User: My target is a glutaredoxin domain-containing protein from Dictyostelia: MDKVRALIRAHKLIIFSKTTCPYCIRVKNLFKQLGVNPFVFEIDVEGDSSIQPALYEISKSRTVPQVFINEKFIGGCDDTMSLNNKNQLVPLLKEAGLL

My starting binder is an antibody Fv: VH: EVQLLESGGGLVQPGGSLRLSCAASGFTFSDFAMSWVRQAPGKGLEWVSTISRNGDNTYDAESVKGRFTISRDNSKNTLYLQMNSLRAEDTAVYYCAKRLGGGESFDEDENDFPWGQGTLVTVSS VL: QSALTQPRSVSGSPGQSVTISCTGTRSDIGGDYFVSWYQQHPGKAPKVIIYDVSKRPSGVPDRFSGSKSGNTASLTISGLQAEDEADYYCSAHVEYKTLFGGGTKVTVL

In silico complex, binder last:
């Protein structure tokens, strides 16, 4: 619980991810194309069993990826792609000072 | 086990209305975008409509735009399709499907992709 | 709408391989989108057998394989068995839309 909240507070853009997840790879690639470097927390590498329950308590989501900008949960892969397609993702990144 | 159960189909006259429901279980429904896909008798699969995980965004095929409205109630784990101004060409089995592009669940048992059995809509005079 | 092109039918003898093509454009199959394949037996709902171009859901035999090159995706069924006789559909998942192929009937001789 406290570790995940601290990570979300510490990083203006954070992706909770698994290295083997194709949806996570797509989201990481989108941010690279936009010229932004997210902090990426790879749940499957870290091995901390407290991370997934804490993410669910915060976001009410049990999926990866989970994307947070300015401490706000913006969603998973489909949500992030939808914001970008509607030209709403770049404004969020600018508000966060990442662009 | 991921399960989807469609209901609400039936026989209706052209110009009529029907509301389809899809009851979801075995996965965290609010984590996934959901779609309706239909199949006319003897024909292939045709995408109808998609709704985002929180319900804020909907996407409709041109053939149904303005006539069909997709919706969801995440508190009831239920997907809906309101079909108005029905036409003969809307005759099909309607399937509810979990969208593949949504994400990967922490719970491996939820990473299944079943479709329901479908519900038949017949539009005939 | 059938935006993706599949052959109407293919056939093979038990134990042989068949390949089904699915041709689209740079905007769908040729793009960075999920490509999936569905198997449908008569009177049954479709079942996902391949997702994300080449991945198999749990319980799908490894004789089913998928690939993509350029604007064409392919499903190969090796070691063909009688139960593989079914209709097969490809799809591309483009920005909340799903494009389907017209379907291919596989006949086991």
């Amino acid at each position: 619980m406290d570790k995940v909240r601290a990570l979300i507070r510490a990083h203006k853009l954070i992706i909770f991810s698994k290295t083997t997840c194709p949806y996570c790879i797509r989201v990481k690639n989108l941010f690279k194309q936009l010229g932004v470097n997210p902090f990426v927390f790879e749940i499957d590498v870290e091995g901390d069993s407290s991370i997934q329950p804490a993410l669910y308590e915060i976001s009410k989501s049990r999926t990866v990826p989970q994307v947070f900008i300015n401490e706000k949960f913006i969603g998973g892969c489909d949500d992030t792609m939808s914001l970008n397609n509607k030209n709403q993702l770049v404004p969020l990144l600018k508000e966060a000072g990442l662009l | 086990e991921v399960q989807l159960l469609e209901s609400g189909g039936g026989l209706v006259q052209p110009g009529g209305s029907l509301r389809l429901s899809c009851a979801a279980s075995g996965f965290t429904f609010s984590d996934f975008a959901m779609s309706w896909v239909r199949q006319a008798p003897g024909k292939g699969l045709e995408w109808v409509s998609t709704i985002s995980r929180n319900g804020d965004n909907t996407y409709d095929a041109e053939s149904v735009k303005g006539r069909f409205t997709i919706s969801r109630d995440n508190s009831k784990n239920t997907l809906y399709l309101q079909m108005n101004s029905l036409r003969a060409e809307d005759t099909a089995v309607y399937y509810c499907a979990k969208r593949l592009g949504g994400g990967e669940s922490f719970d491996e048992d939820e990473n299944d992709f079943p479709w329901g059995q479908g519900t038949l809509v017949t539009v005939s005079s | 709408q059938s935006a993706l092109t599949q052959p109407r039918s293919v056939s093979g003898s038990p134990g042989q391989s068949v390949t089904i093509s699915c041709t689209g454009t740079r905007s769908d199959i040729g793009g960075d989108y999920f490509v999936s394949w569905y198997q449908q037996h008569p009177g049954k709902a479709p079942k996902v057998i391949i997702y994300d171009v080449s991945k198999r859901p749990s319980g799908v035999p490894d004789r089913f394989s998928g690939s993509k090159s350029g604007n064409t995706a392919s499903l190969t069924i090796s070691g063909l068995q009688a139960e593989d006789e079914a209709d097969y559909y490809c799809s591309a998942h483009v920005e909340y839309k799903t494009l389907f192929g017209g379907g291919t009937k596989v006949t086991v001789l």

How does it sit?

Reply: Every structure and binding outcome here is computed, not measured. Numbering is sequential along each chain.

Heavy-chain CDR-H3 lies across the site, with Glu104 and Phe106 making backbone hydrogen bonds to target Val64 and Arg62, respectively. Heavy-chain Arg53 and Arg99 form salt bridges with target Asp79 and Asp78. The light chain covers two target helices, one bearing Pro22, Tyr23 and Arg26, the other running from Asp78 to Asn85.

User: Say we engineer heavy-chain F106K + light-chain D32E into the binder. Gain, loss or no real change?

Reply: A large predicted loss, with no reliable pose. Heavy-chain Phe106 in CDR-H3 originally nestles among target Gln52, Leu55, Arg62, Thr63 and Val64, while light-chain Asp32 in CDR-L1 hydrogen-bonds through its backbone to target Arg26. Replacing the ring with a positive charge beside an arginine is the likelier problem, though neither edit is isolated.

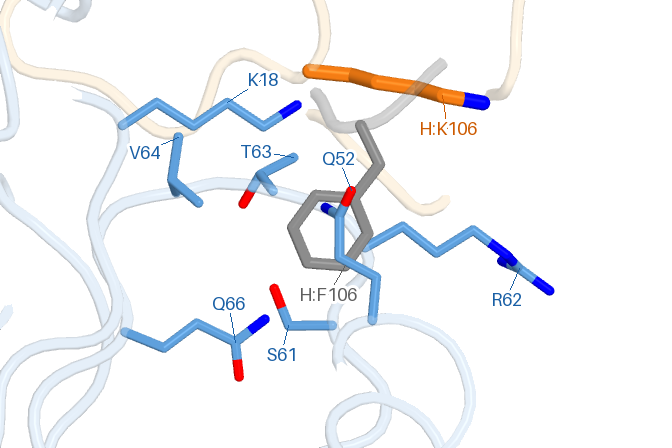
Heavy-chain F106K near target Gln52, Arg62 and Val64, with the old side chain gray, the new one orange and target residues blue. Only one of the repeated predictions is pictured each time, with dashes for its possible hydrogen bonds; the text counts only contacts that most of the models share.

User: Suppose heavy-chain S105N + light-chain E95H are introduced. What happens?

Reply: Binding would probably weaken sharply. Beforehand, heavy-chain Ser105 only grazes target Arg62 and Thr63, and light-chain Glu95 in CDR-L3 rests against target Asn85. The variant finds no dependable pose, and those modest contacts don't explain why.

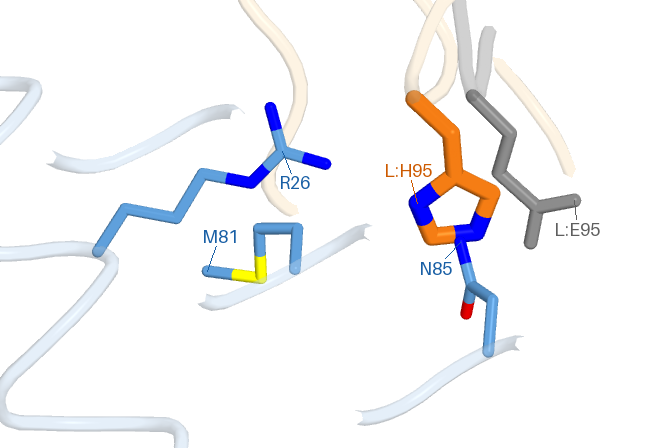
Light-chain E95H with target Met81 and Asn85.

User: What's the binding outcome of heavy-chain G101D?

Reply: A predicted improvement, making this the running best. Like the glycine, the aspartate only brushes target Tyr23, Cys77 and Asp78, and heavy-chain Arg99 loses its salt bridge to target Asp78. The contacts don't account for the gain. Replacing a flexible glycine might steady CDR-H3, but that is conjecture.

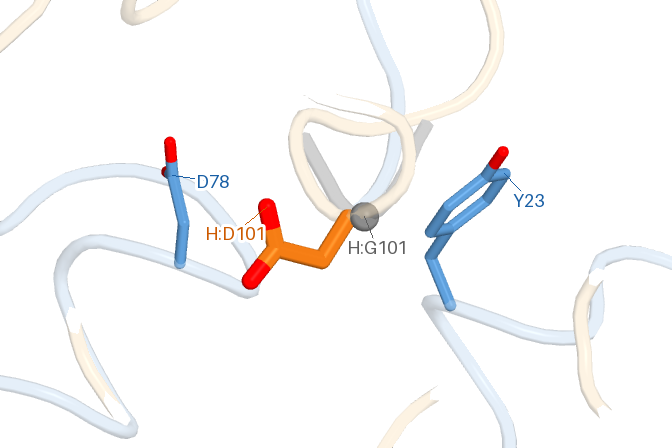
Heavy-chain G101D with target Tyr23 and Asp78.

User: Does heavy-chain R53H + light-chain E95L compromise binding relative to the running best?

Reply: Yes, it is predicted to. In CDR-H2, heavy-chain Arg53 has a hydrogen bond to target Ser61 and a salt bridge to Asp79; histidine instead touches and hydrogen-bonds to Asp79. Light-chain position 95 shifts from target Asn85 to Asp78 and Met81, and light-chain Tyr96 leaves target Ser82. Here the new contacts apparently don't repay the lost ones.

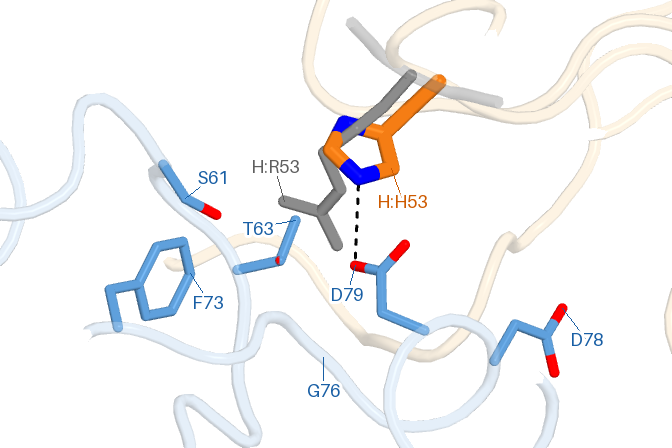
Heavy-chain R53H with target Ser61, Asp78 and Asp79.

User: Say we make heavy-chain R53H + light-chain F34L. Gain, loss or no real change?

Reply: A predicted loss. This time the histidine scarcely reaches target Asp79, and both of the arginine's bonds disappear. In CDR-L1, light-chain Phe34 lies against target Tyr23 and Arg26, whereas leucine meets Pro22 and Tyr23. Light-chain Asp32 and Asp52 also lose the salt bridges they make to target Arg26 in the running best. New hydrogen bonds to target Ser82 and Tyr23 seem insufficient compensation.

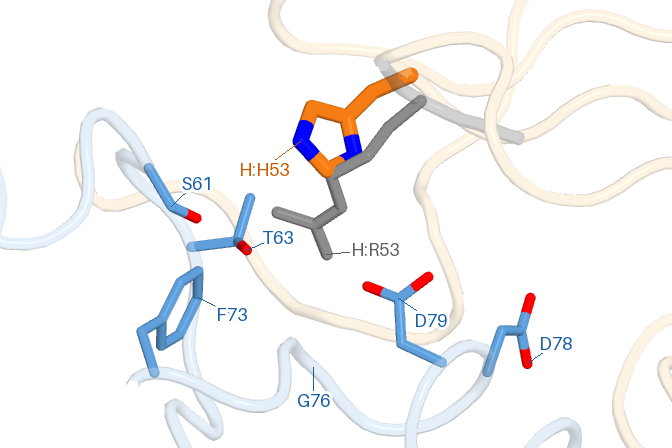
Heavy-chain R53H with target Ser61, Thr63 and Asp79.

User: Suppose we introduce heavy-chain R53Y + heavy-chain E110D + light-chain Y33R. What happens?

Reply: Binding would probably weaken. Heavy-chain Tyr53 leans on target Ser61 but makes neither of the arginine's bonds. The shorter heavy-chain Asp110 loses a faint contact with target Arg62, and light-chain position 33 stays marginal to target Arg26. Light-chain Tyr96 picks up a hydrogen bond to target Asp79, yet the edited residues themselves add little, and the blame can't be apportioned.

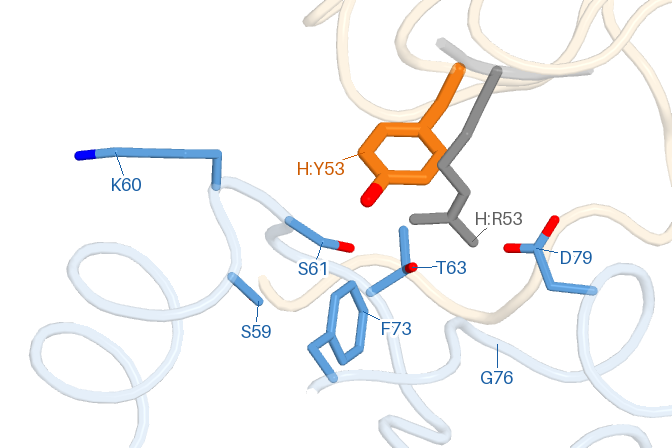
Heavy-chain R53Y with target Ser61, Thr63 and Asp79.

User: What's the outcome of heavy-chain D107A + light-chain D32R?

Reply: A large reduction in predicted binding. Heavy-chain position 107 gains a contact with target Arg62. However, light-chain Arg32 merely lies against target Pro22 and Arg26, without the aspartate's salt bridge and backbone hydrogen bond to Arg26. Putting like charges together plausibly hurts. Heavy-chain Asp31 also lets go of target Ser61, Arg62 and Thr63.

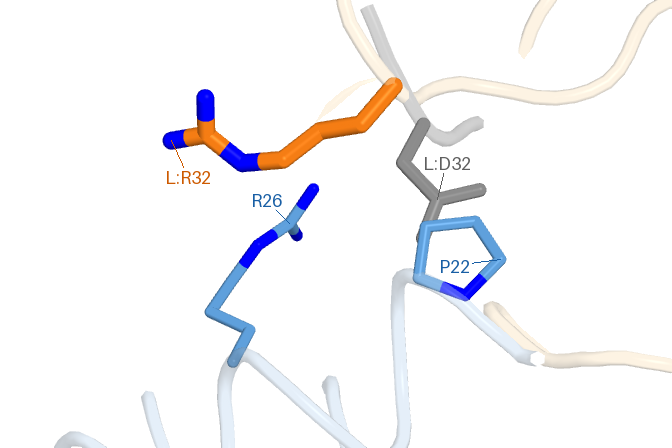
Light-chain D32R with target Pro22 and Arg26, the old binder laid onto the new pose.

User: Does heavy-chain A33N + heavy-chain E104V compromise binding?

Reply: Yes, severely, in the predictions. Locally, little looks amiss: heavy-chain Asn33 in CDR-H1 turns a glancing contact with target Asp78 into a hydrogen bond, and heavy-chain Val104 keeps the glutamate's contacts with target Cys21, Tyr23 and Val64. The damage may lie in the light chain, which loses its salt bridges to target Arg26 and the contact between its Lys55 and target Pro22.

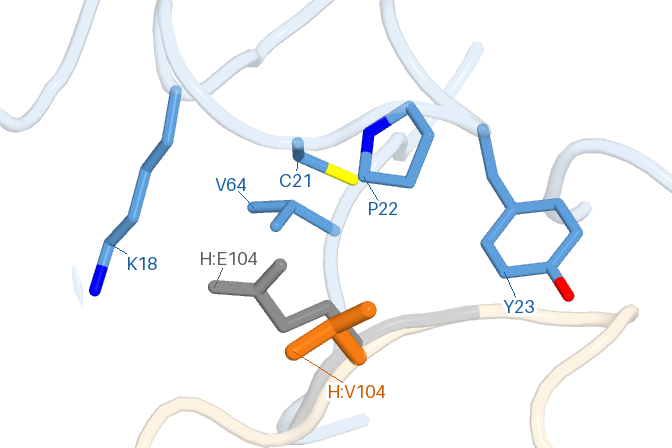
Heavy-chain E104V with target Cys21, Tyr23 and Val64.

User: Say we engineer in heavy-chain F106P + heavy-chain D107T + light-chain D32H. Gain, loss or no real change?

Reply: A large predicted loss, with no credible pose. Proline lacks both the aromatic ring and a backbone NH, so it may disrupt how heavy-chain position 106 fits against target Arg62 and its neighbours. Light-chain His32 removes the negative charge facing target Arg26, while heavy-chain Asp107 has no stable contact to lose. Any of the edits could contribute.

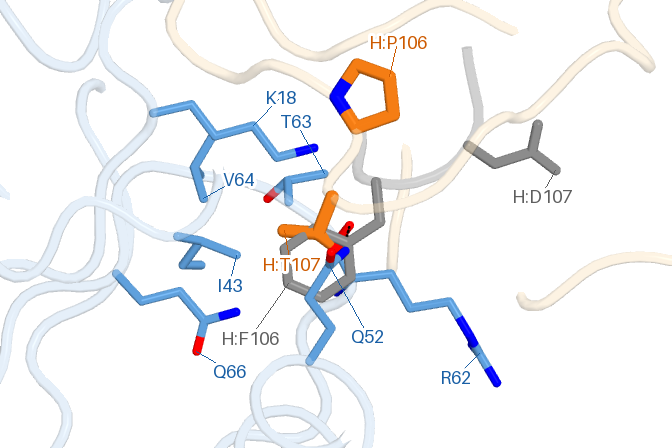
Heavy-chain F106P + D107T with target Gln52, Arg62 and Val64.

User: Suppose heavy-chain T28D + light-chain E95S are introduced. What happens?

Reply: Binding would probably weaken a great deal. Heavy-chain Asp28 in CDR-H1 upgrades a light touch on target Arg62 to a salt bridge. But the small light-chain Ser95 hardly reaches target Asn85, light-chain Asp32 loses its salt bridge to target Arg26, and light-chain Lys55 leaves target Pro22. An added charge pair seemingly can't offset a looser light chain.

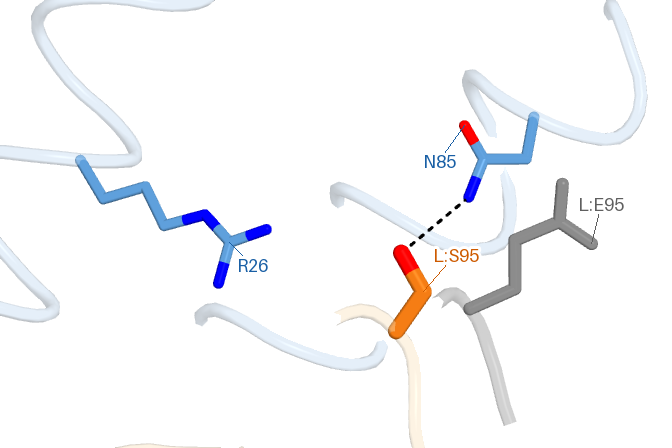
Light-chain E95S with target Arg26 and Asn85.

User: What's the binding outcome of light-chain F34V + light-chain E95V?

Reply: A predicted improvement, and both edits join G101D in the running best. Light-chain position 34 moves from target Tyr23 and Arg26 to Pro22 and Tyr23, and position 95 from target Asn85 to Met81 and Ser82. Valine plausibly suits those proline, tyrosine and methionine surfaces. The pose adjusts too: light-chain Val53 reaches target Pro22, light-chain Lys55 hydrogen-bonds to the backbone of target Thr20, and heavy-chain Asp31 trades its earlier contacts for a salt bridge to target Arg62.

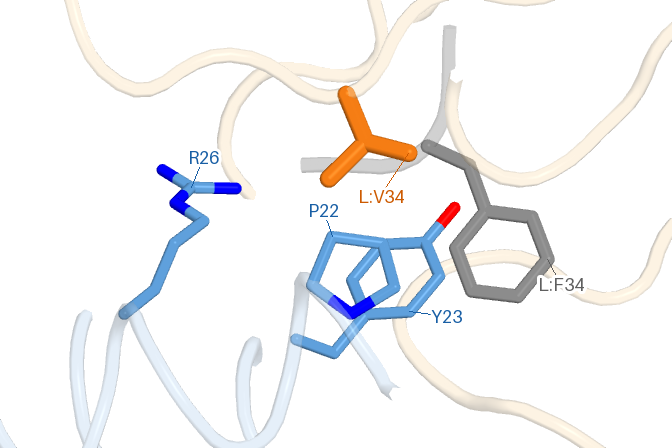
Light-chain F34V with target Pro22, Tyr23 and Arg26, the old binder laid onto the new pose.

User: Does heavy-chain G103D compromise binding relative to the running best?

Reply: Yes, it is expected to. The glycine skims target Tyr23, Thr63 and Val64; aspartate presses on Thr63 and hydrogen-bonds to the backbone of Cys77. Meanwhile, light-chain Asp32 loses its hydrogen bond to target Arg26, and light-chain Val53 leaves target Pro22. A side chain in mid-CDR-H3 may nudge the binder out of place.

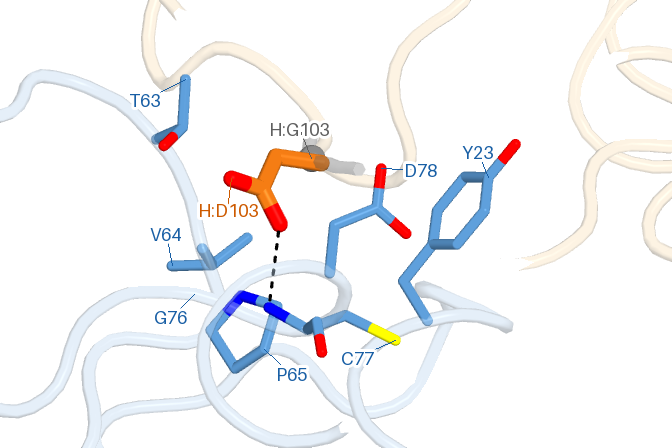
Heavy-chain G103D with target Thr63, Val64 and Cys77.

User: Say we make heavy-chain G102L + heavy-chain G103D. Gain, loss or no real change?

Reply: A large predicted loss. Where the glycines make only glancing contacts, heavy-chain Leu102 meets target Asp78, and heavy-chain Asp103 meets target Thr63 and Gly76. That aspartate hydrogen-bonds to the target backbone at Cys77 and Asp78, but sits near the latter's negative charge. Heavy-chain Asp31 and Glu110 lose salt bridges to target Arg62. Crowding and repulsion may explain why this fares worse than G103D alone.

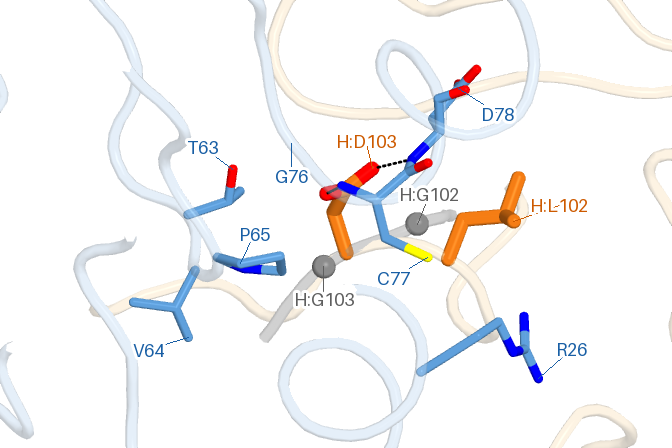
Heavy-chain G102L + G103D with target Thr63, Gly76, Cys77 and Asp78.

User: Suppose we introduce heavy-chain E104W + light-chain V34L + light-chain V95L. What happens?

Reply: Binding would likely improve, so all three edits are carried forward. Heavy-chain Glu104 touches target Cys21, whereas tryptophan spreads across Thr20, Cys21, Pro22 and Tyr23, keeping the backbone bond to Val64. Light-chain Leu34 stays on target Pro22 and Tyr23, and light-chain Leu95 keeps target Met81 while exchanging Ser82 for Asp78. The broad ring on a largely nonpolar patch is an appealing explanation, though it isn't isolated. The gain comes despite light-chain Asp32 losing its salt bridge to target Arg26.

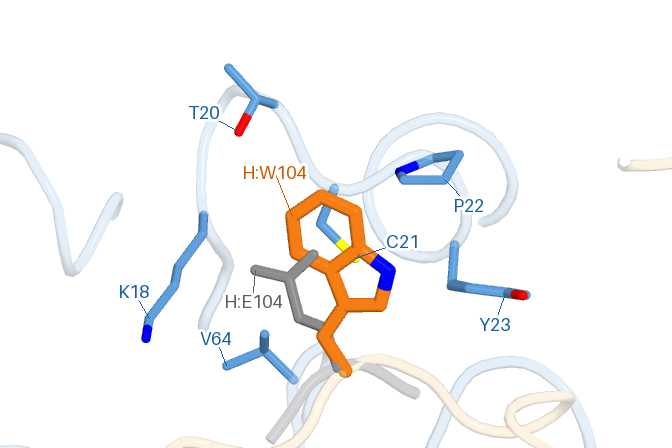
Heavy-chain E104W with target Thr20, Cys21, Pro22 and Tyr23.

User: What's the binding outcome of heavy-chain R53H + light-chain D32E?

Reply: A predicted improvement, giving a new running best. The histidine again replaces the arginine's bonds to target Ser61 and Asp79 with close contact and a hydrogen bond to Asp79. Light-chain Glu32 retains the negative charge and the backbone bond to target Arg26. These contacts don't explain the gain. Since R53H also appears in losing variants, its value may depend on the surrounding residues, or D32E may supply the benefit.

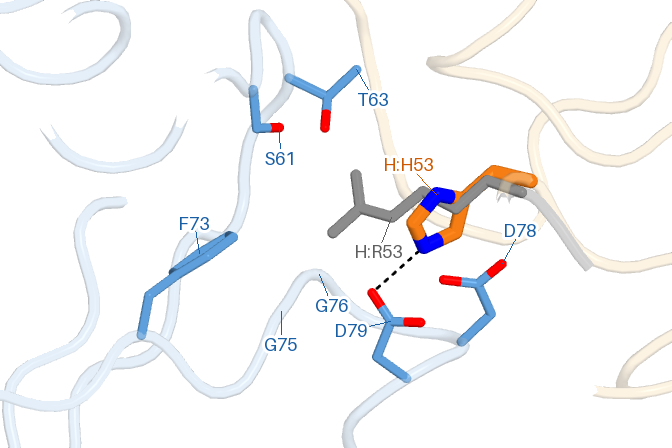
Heavy-chain R53H with target Ser61, Gly76 and Asp79.

User: Does heavy-chain T28S + heavy-chain L100P compromise binding?

Reply: Yes, according to the prediction. Heavy-chain position 28 still grazes target Arg62, position 100 still rests on target Tyr23, and Phe106 regains a contact with target Val64. The contacts offer no explanation, though proline might constrain CDR-H3 unfavorably.

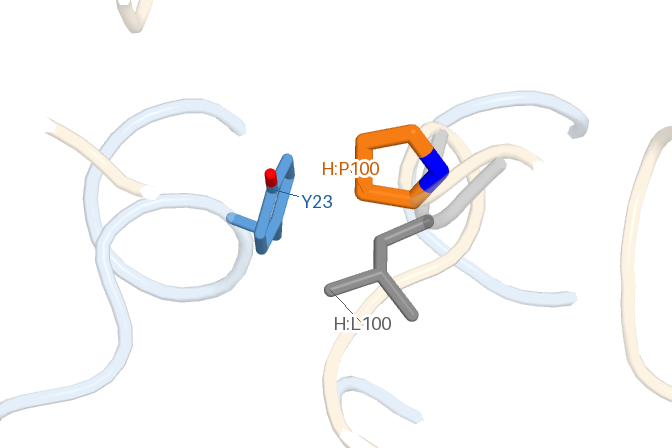
Heavy-chain L100P with target Tyr23.

User: Say we engineer in heavy-chain S105D + heavy-chain F106M + heavy-chain F113H. Gain, loss or no real change?

Reply: A large predicted loss, with no trustworthy pose. In the running best, heavy-chain Ser105 and Phe113 touch the target only lightly, while Phe106 fits among target Gln52, Leu55, Arg62 and Thr63. Methionine is hydrophobic but may not substitute for a flat ring, although the other edits could also be responsible.

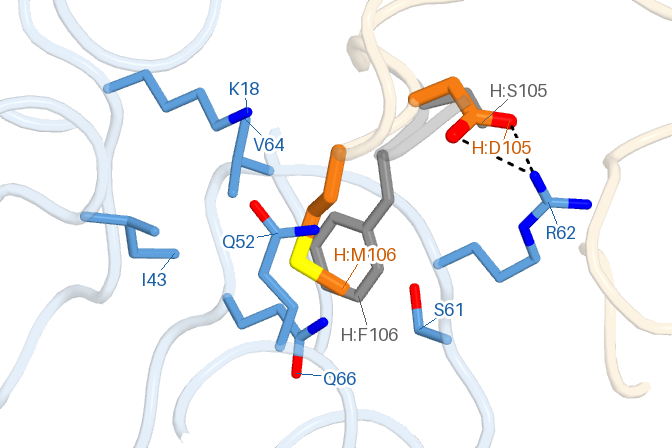
Heavy-chain S105D + F106M with target Gln52, Arg62 and Val64.

User: Which design is best overall?

Reply: The one carrying heavy-chain R53H + G101D + E104W and light-chain D32E + F34L + E95L. It has a confidently modelled interface and is predicted to bind far better than the start: VH: EVQLLESGGGLVQPGGSLRLSCAASGFTFSDFAMSWVRQAPGKGLEWVSTISHNGDNTYDAESVKGRFTISRDNSKNTLYLQMNSLRAEDTAVYYCAKRLDGGWSFDEDENDFPWGQGTLVTVSS VL: QSALTQPRSVSGSPGQSVTISCTGTRSDIGGEYLVSWYQQHPGKAPKVIIYDVSKRPSGVPDRFSGSKSGNTASLTISGLQAEDEADYYCSAHVLYKTLFGGGTKVTVL

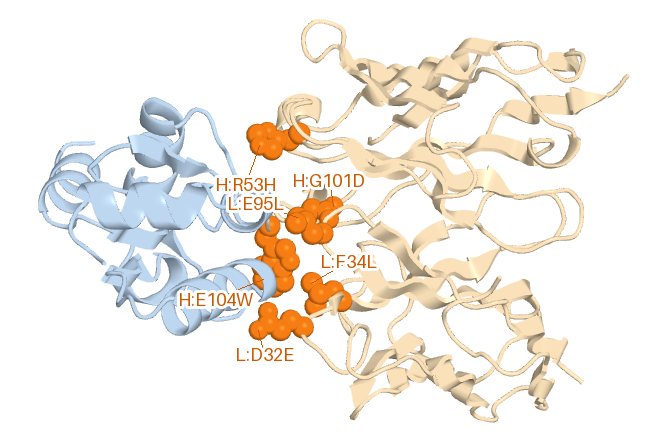
The final complex, with the target pale blue, the binder pale orange and side chains differing from the start as orange spheres.

User: What does this target want from a binder?

Reply: The predictions favor a CDR-H3 that pairs its backbone with the target's and presents two aromatic side chains: heavy-chain Trp104 over target Thr20 to Tyr23, and Phe106 beside target Leu55 and Arg62. They also favor heavy-chain Leu100, Asp101, and glycines at 102 and 103. At heavy-chain position 53, arginine or histidine can engage target Asp79, depending on context.

On the light chain, they favor aliphatic residues at 34 and 95, facing target Pro22 and Tyr23, and Met81, respectively. They also favor an acidic residue at 32 near target Arg26, with Tyr96 retained against target Asp78.

They argue against aspartate at heavy-chain 103 and, less certainly because those edits come in combinations, against replacing heavy-chain Ser105 or Phe106, adding proline to CDR-H3, or placing a positive charge opposite target Arg26. An extra hydrogen bond or salt bridge is no guarantee of a predicted gain when contacts elsewhere slip.